# Designing a nanobody against a Pseudomonas DUF1493 family protein

The target is a DUF1493 family protein from Pseudomonas: MSLKTAINLDLGCDGADAEQLMQELEELFVIDFIDYDAYRYFQPEGYDVFLKRRAKGRGDKIPLTIGMLYQAIKAKRWDTQELESL

The starting nanobody, numbered sequentially along its chain: QVKLQESGGGLVQPGESLTLSCAVSVRAASRYELGWYRQAPGKQREMVASISSDGRTNYLDSVKGRFTVSRDNTKNTVKLQMNSLKPEDTAIYYCNAHVTFLALNIDYWGQGTQVTVSS

The two are predicted to dock like this:
């Protein structure tokens, strides 16, 4: 596992697992998540078979890397543009 | 905001005791491993004592039996009871809070408190 490992694309984190992970991150660390948009990285929690075919960019989800999580922890703020340029 | 604040350092005679205390201001502090490190002049920082989130302790061999680490999750404090102090215990003592998240090792450090044991 490396800083370039994408938890969503490489490890398959999604749905309730993604929600639990982000909750744990918030509980352990003080991070401002006002700019965070889960839809950039994960499918929404819930059952929706019709969205499978209409989900644009399913292979276009942005990698959410361990390095991005580390930078957000250090910066104490989720800055989407900054994190995604890593 | 993350802050670790040590207190209780000072100048003592050999054989005397000191209690160091650290106020740990981190979110969910009870989930962190807490500990004490020290650094003497010209030496590397070394672990002195640690206490896990579930209360398991670990000690540097040279302090075993003399030092006791404890934590109070209600007050978010970690303490180091130092008995039978020796001149070689002279150092700056640092409070540490450690957690692993997705294989990331995250450490927070206090500013340090001086302990001097006269020779």

Every structure and binding effect described here is a computational prediction, not a measurement.

## 1. Ala28Ser and Glu33Thr

In the presence of Ala28Ser and Glu33Thr, both in CDR1, predicted binding appears enhanced. Ala28 grazes target Glu27 and Leu28, Ser28 grazes only Glu27, and position 33 makes no lasting contact either way. Elsewhere, binder Gln1 gains a hydrogen bond to target Lys76 and binder Val2 meets target Phe29, while binder Phe101 loses target Glu24. Neither replacement can be credited alone, and both enter the working design.

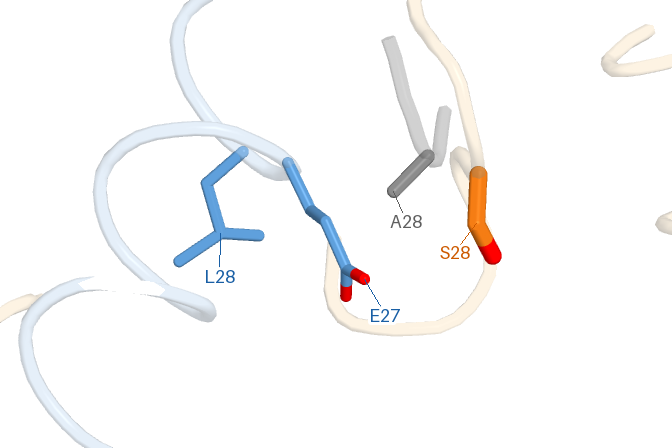
Ala28Ser beside target Glu27 and Leu28, with the old side chain gray, the new one orange and target residues blue. Only one of the repeated predictions is pictured each time, with dashes for its possible hydrogen bonds; only those that persist from model to model count as bonds in the text.

## 2. Ala103Asp

Assuming the binder acquires Ala103Asp in CDR3, the complex is predicted to be about as stable as before. Ala103 has no consistent partner, whereas the aspartate rests against target Met1. That contact brings no evident benefit, and the alanine stays.

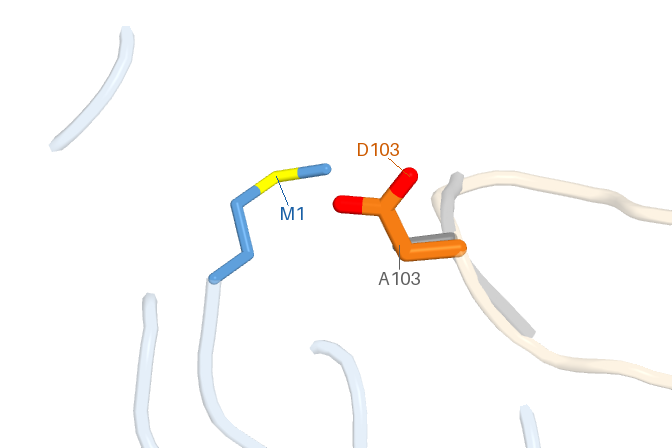
Ala103Asp with target Met1.

## 3. Val99Ile

With Val99Ile in CDR3, predicted binding holds steady. Valine lies against target Phe29; isoleucine, one carbon larger, also reaches target Leu28, and binder Phe101 regains target Glu24. Either branched hydrophobic side chain seems to suit this spot, so the working design keeps valine.

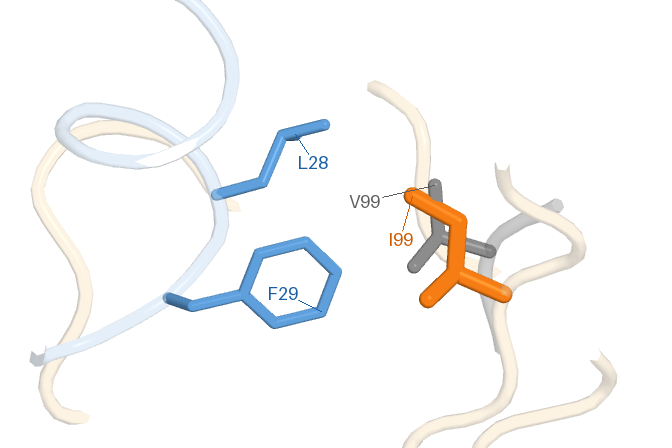
Val99Ile with target Leu28 and Phe29.

## 4. Leu102Tyr

The next candidate carries Leu102Tyr in CDR3, and predicted binding improves. Leucine touches target Leu21, whereas tyrosine settles against target Ile7, Ile66 and Leu69; binder Phe101 also recovers its contact with target Glu24. The larger ring probably covers more of the hydrophobic surface between these helices. Tyr102 joins the working design.

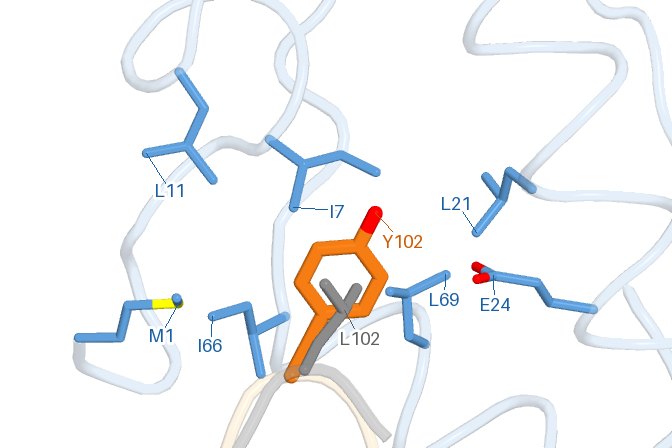
Leu102Tyr among target residues including Ile7, Leu21, Ile66 and Leu69.

## 5. Ile106Asn

In the presence of Ile106Asn in CDR3, predicted binding appears greatly diminished. Ile106 nestles among target Phe29, Tyr70 and Ile73, and with asparagine the binder cannot be placed reliably. A polar amide is presumably costly to bury among these largely nonpolar side chains. Isoleucine is retained.

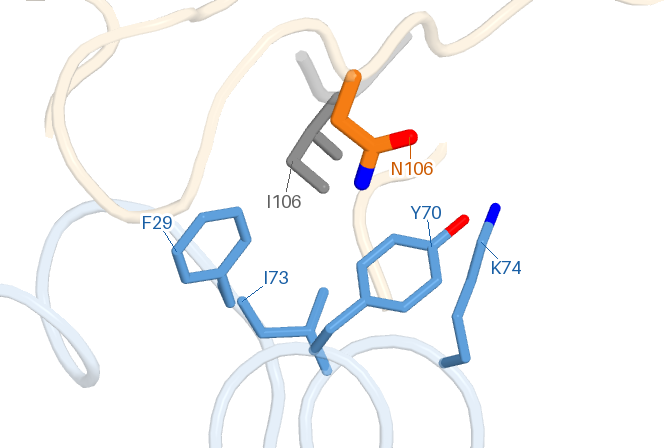
Ile106Asn laid onto the working design's pose, with target Phe29, Tyr70, Ile73 and Lys74.

## 6. Ala103Asp

Assuming the binder acquires Ala103Asp, now next to Tyr102, the complex is predicted to be far less stable. Unlike the unengaged alanine, Asp103 forms a backbone hydrogen bond to target Tyr70. Binder Phe101 gains target Leu69 and Ile73, but Tyr102 loses target Ile7 and Ile106 loses target Tyr70.

Aspartate was tolerated in the earlier design with Leu102, so its cost depends on context: perhaps it shifts the loop away from the fit that Tyr102 needs. Alanine stays.

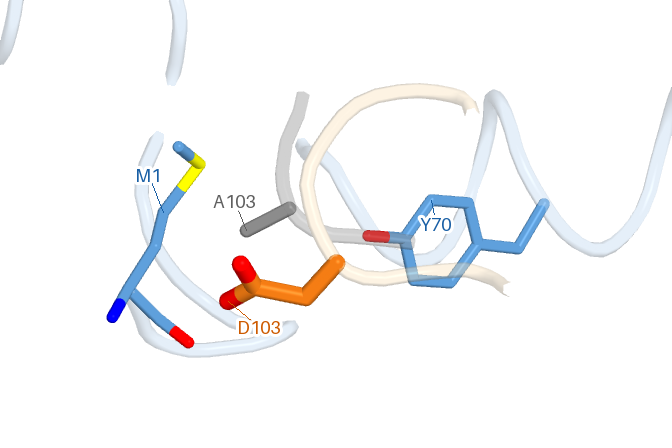
Ala103Asp with target Met1 and Tyr70.

## 7. Tyr32Val

With Tyr32Val in CDR1, predicted binding weakens sharply. Tyr32 leans on target Leu28 and hydrogen-bonds to its backbone at the end of a helix. Valine, short and without a hydroxyl, does neither. The binder's N-terminus also loses its hydrogen bond to target Lys76 and its contacts with target Phe29 and Val30, and new CDR3 contacts evidently do not compensate. The tyrosine is kept.

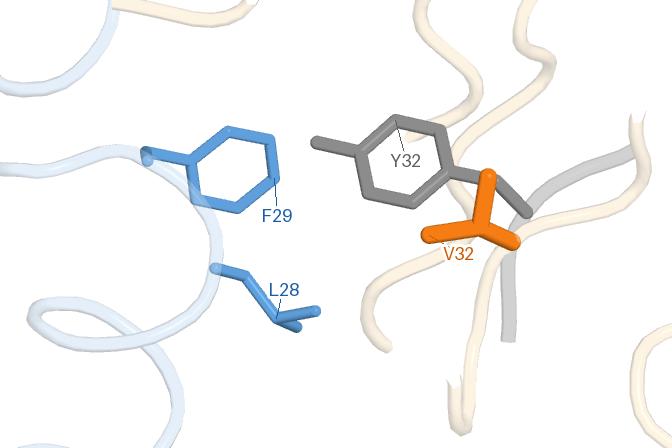
Tyr32Val with target Leu28 and Phe29.

## 8. Tyr32Leu

Here the replacement is Tyr32Leu, and predicted binding is much worse. No dependable pose emerges. Leucine offers more hydrophobic bulk than valine but still cannot make tyrosine's hydrogen bond to target Leu28, which suggests that nonpolar surface alone is not enough. Tyr32 remains.

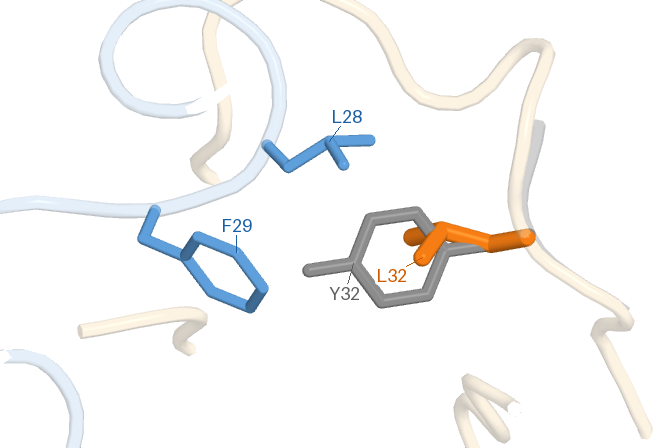
Tyr32Leu laid onto the working design's pose, with target Leu28 and Phe29.

## 9. Arg56Thr and Ala103Asp

In the presence of Arg56Thr in CDR2 and Ala103Asp in CDR3, predicted binding appears greatly diminished. Position 56 has no regular partner before or after. Asp103 again makes a backbone hydrogen bond to target Tyr70, as does binder Leu104, but Leu104 loses target Ile66 and Ile106 loses target Tyr70. Ala103Asp alone produced a similarly large drop, making it the likely cause. Neither replacement is kept.

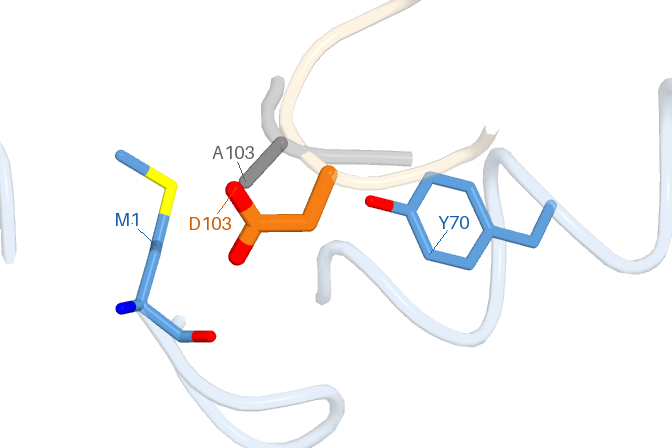
Ala103Asp in the double replacement, with target Met1 and Tyr70.

## 10. Ala29Phe

Assuming the binder acquires Ala29Phe in CDR1, the complex is predicted to be less stable. Neither side chain engages the target, so the effect is probably indirect, perhaps through the loop's shape. Binder Arg27 gains a hydrogen bond to the backbone of target Glu27, but binder Val2 leaves target Phe29 and Val30, and binder Val26 leaves target Leu28. The working design keeps alanine.

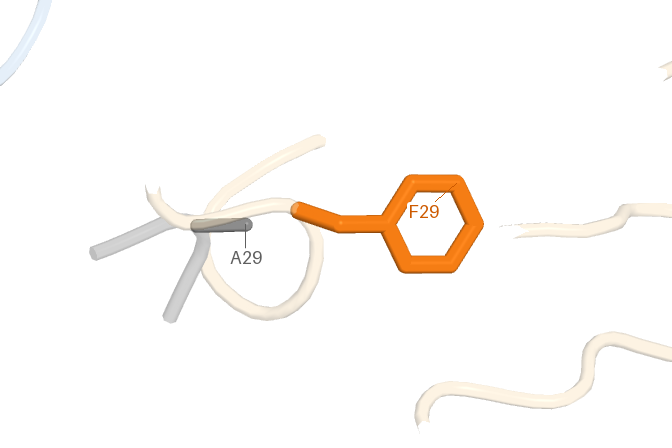
Ala29Phe, with no target residue close enough to be drawn.

## 11. Ala103Asp and Ile106Asn

With Ala103Asp and Ile106Asn together in CDR3, predicted binding weakens severely. The binder adopts a different pose, in which Asp103 just brushes target Tyr39. In place of isoleucine's contacts with target Phe29, Tyr70 and Ile73, Asn106 hydrogen-bonds to target Glu19 and the backbone of Glu45. Each replacement is already damaging alone in this design, and the new polar contacts apparently do not make up for the hydrophobic fit. Both are discarded.

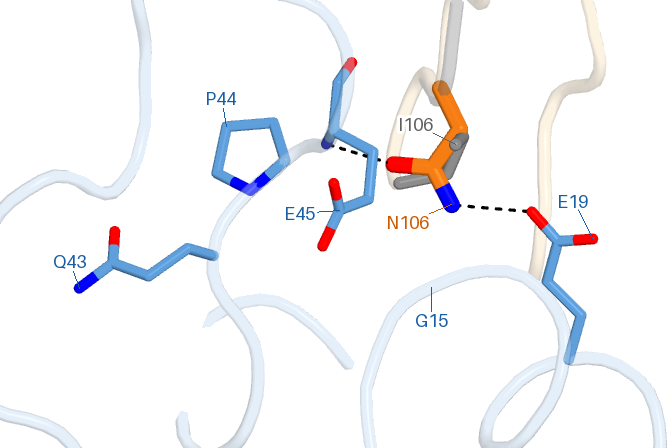
Ile106Asn with the old binder laid onto the new pose, near target residues including Glu19 and Glu45.

## 12. Arg56Thr

This candidate carries Arg56Thr alone, and predicted binding holds. Neither arginine nor threonine makes a persistent contact from this CDR2 position, consistent with Asp103 having driven the loss in candidate 9. With nothing gained, arginine stays.

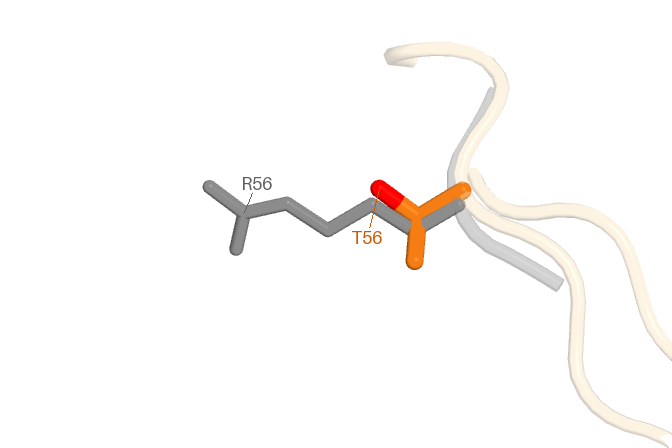
Arg56Thr, with no target residue within drawing range.

## 13. Arg31Lys

In the presence of Arg31Lys in CDR1, predicted binding appears essentially unaffected. Like arginine, lysine forms a salt bridge with target Glu24 and lies along target Leu28. Both offer a positive charge on a long aliphatic stem, which seems to be what this site needs. The working design is unchanged.

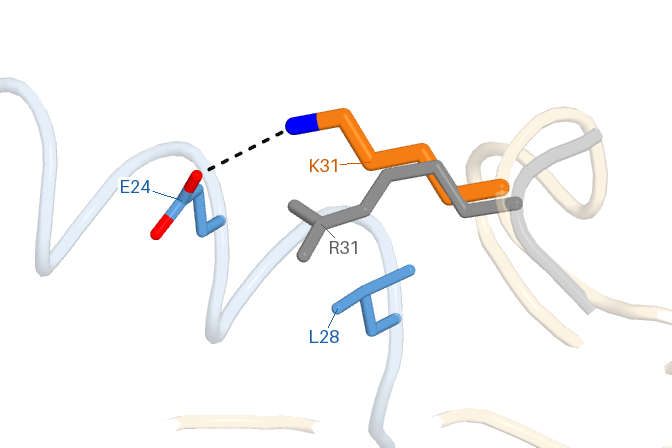
Arg31Lys with target Glu24 and Leu28.

## 14. Tyr32Glu

Assuming the binder acquires Tyr32Glu, the complex is predicted to be far less stable, and its pose becomes uncertain. Glutamate lacks the ring that rests on target Leu28 and, when charged, cannot donate a hydrogen bond to a backbone carbonyl. Taken with valine and leucine, this points to a need for tyrosine's ring, its hydroxyl or both. Tyr32 is retained.

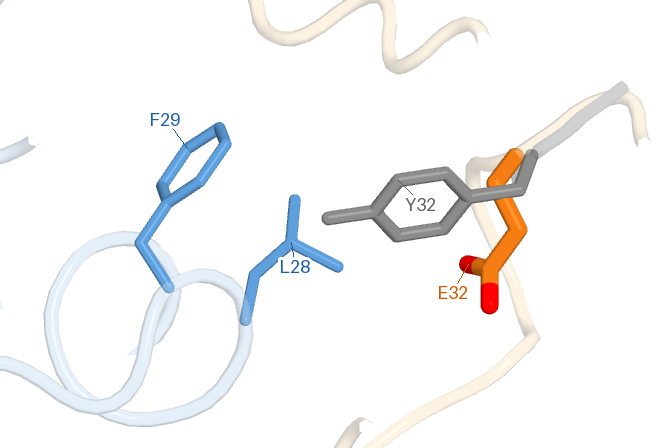
Tyr32Glu with target Leu28 and Phe29.

## 15. Ser28Tyr

With Ser28Tyr in CDR1, predicted binding weakens. In the working design, Ser28 shares a main-chain hydrogen bond with target Glu27; tyrosine instead presses against target Glu27 and Leu28. Binder Arg27 gains contacts, but Gln1 loses target Lys76 and Val2 loses target Phe29. The bulky ring may unseat this edge of the interface, and serine stays.

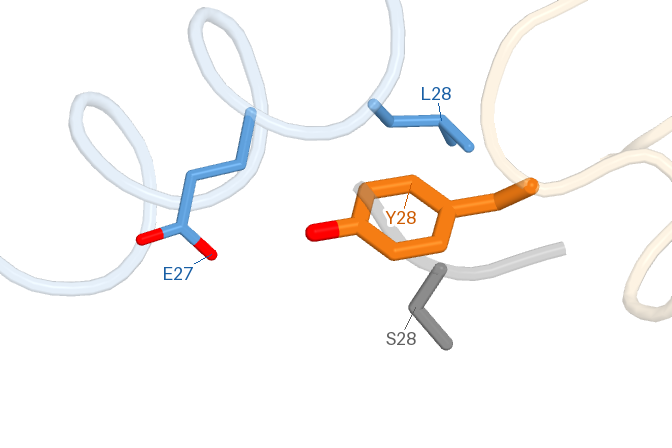
Ser28Tyr with target Glu27 and Leu28.

## 16. Arg31Tyr

The replacement this time is Arg31Tyr, and predicted binding worsens greatly. Arginine pairs with target Glu24 and lies against Leu28, whereas the tyrosine variant finds no trustworthy placement. Since lysine is tolerated, the likely trouble is the lost positive charge, though a rigid ring may also fit poorly. Arginine is kept.

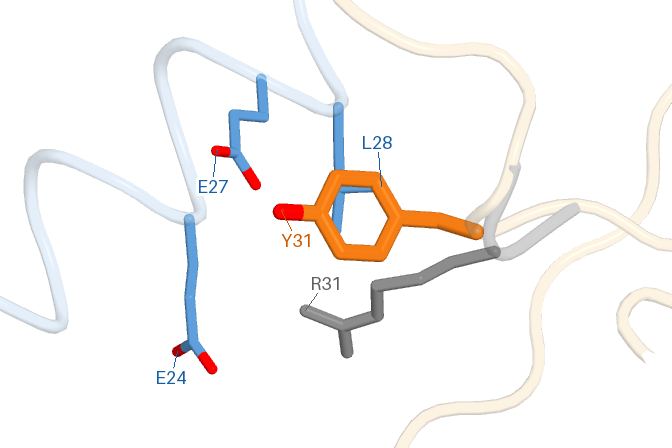
Arg31Tyr laid onto the working design's pose, with target Glu24, Glu27 and Leu28.

## What the target wants from a binder

The best design carries Ala28Ser, Glu33Thr and Leu102Tyr. It is predicted to bind far better than the starting nanobody, with moderate confidence in the modelled interface.

Its sequence is: QVKLQESGGGLVQPGESLTLSCAVSVRSASRYTLGWYRQAPGKQREMVASISSDGRTNYLDSVKGRFTVSRDNTKNTVKLQMNSLKPEDTAIYYCNAHVTFYALNIDYWGQGTQVTVSS

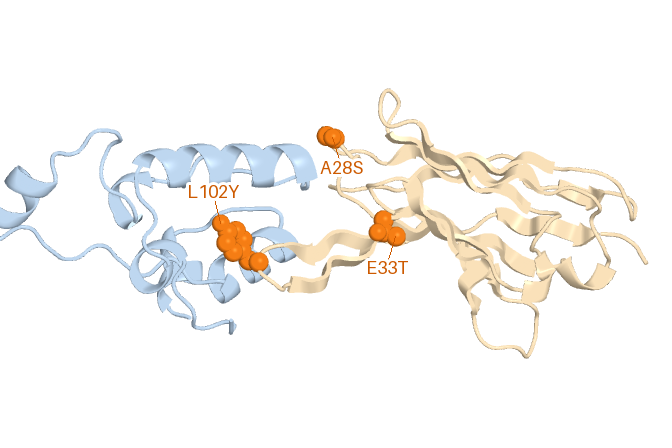
The whole final complex, with the target pale blue, the binder pale orange and side chains that differ from the start as orange spheres.

The predictions favor a hydrophobic CDR3 spread across the target's helices. Binder Phe101 covers target Leu21, Glu24, Leu25, Leu28 and Phe29, and Leu104 meets target Ile66 and Tyr70, though neither was varied. Position 102 does better with tyrosine, which reaches target Ile7, Ile66 and Leu69. Position 106 favors a nonpolar side chain such as isoleucine against target Phe29, Tyr70 and Ile73, while position 99 accepts valine or isoleucine.

In CDR1, they favor tyrosine at 32 against target Leu28 and its backbone, arginine or lysine at 31 opposite target Glu24, and a small residue at 28 beside target Glu27. Binder Arg27 adds a salt bridge to target Glu26, and the N-terminal Gln1 and Val2 reach target Lys76, Phe29 and Val30.

They disfavor valine, leucine or glutamate at binder position 32, tyrosine at 31, bulky aromatics at 28 or 29, asparagine at 106, and aspartate at 103 once Tyr102 is present.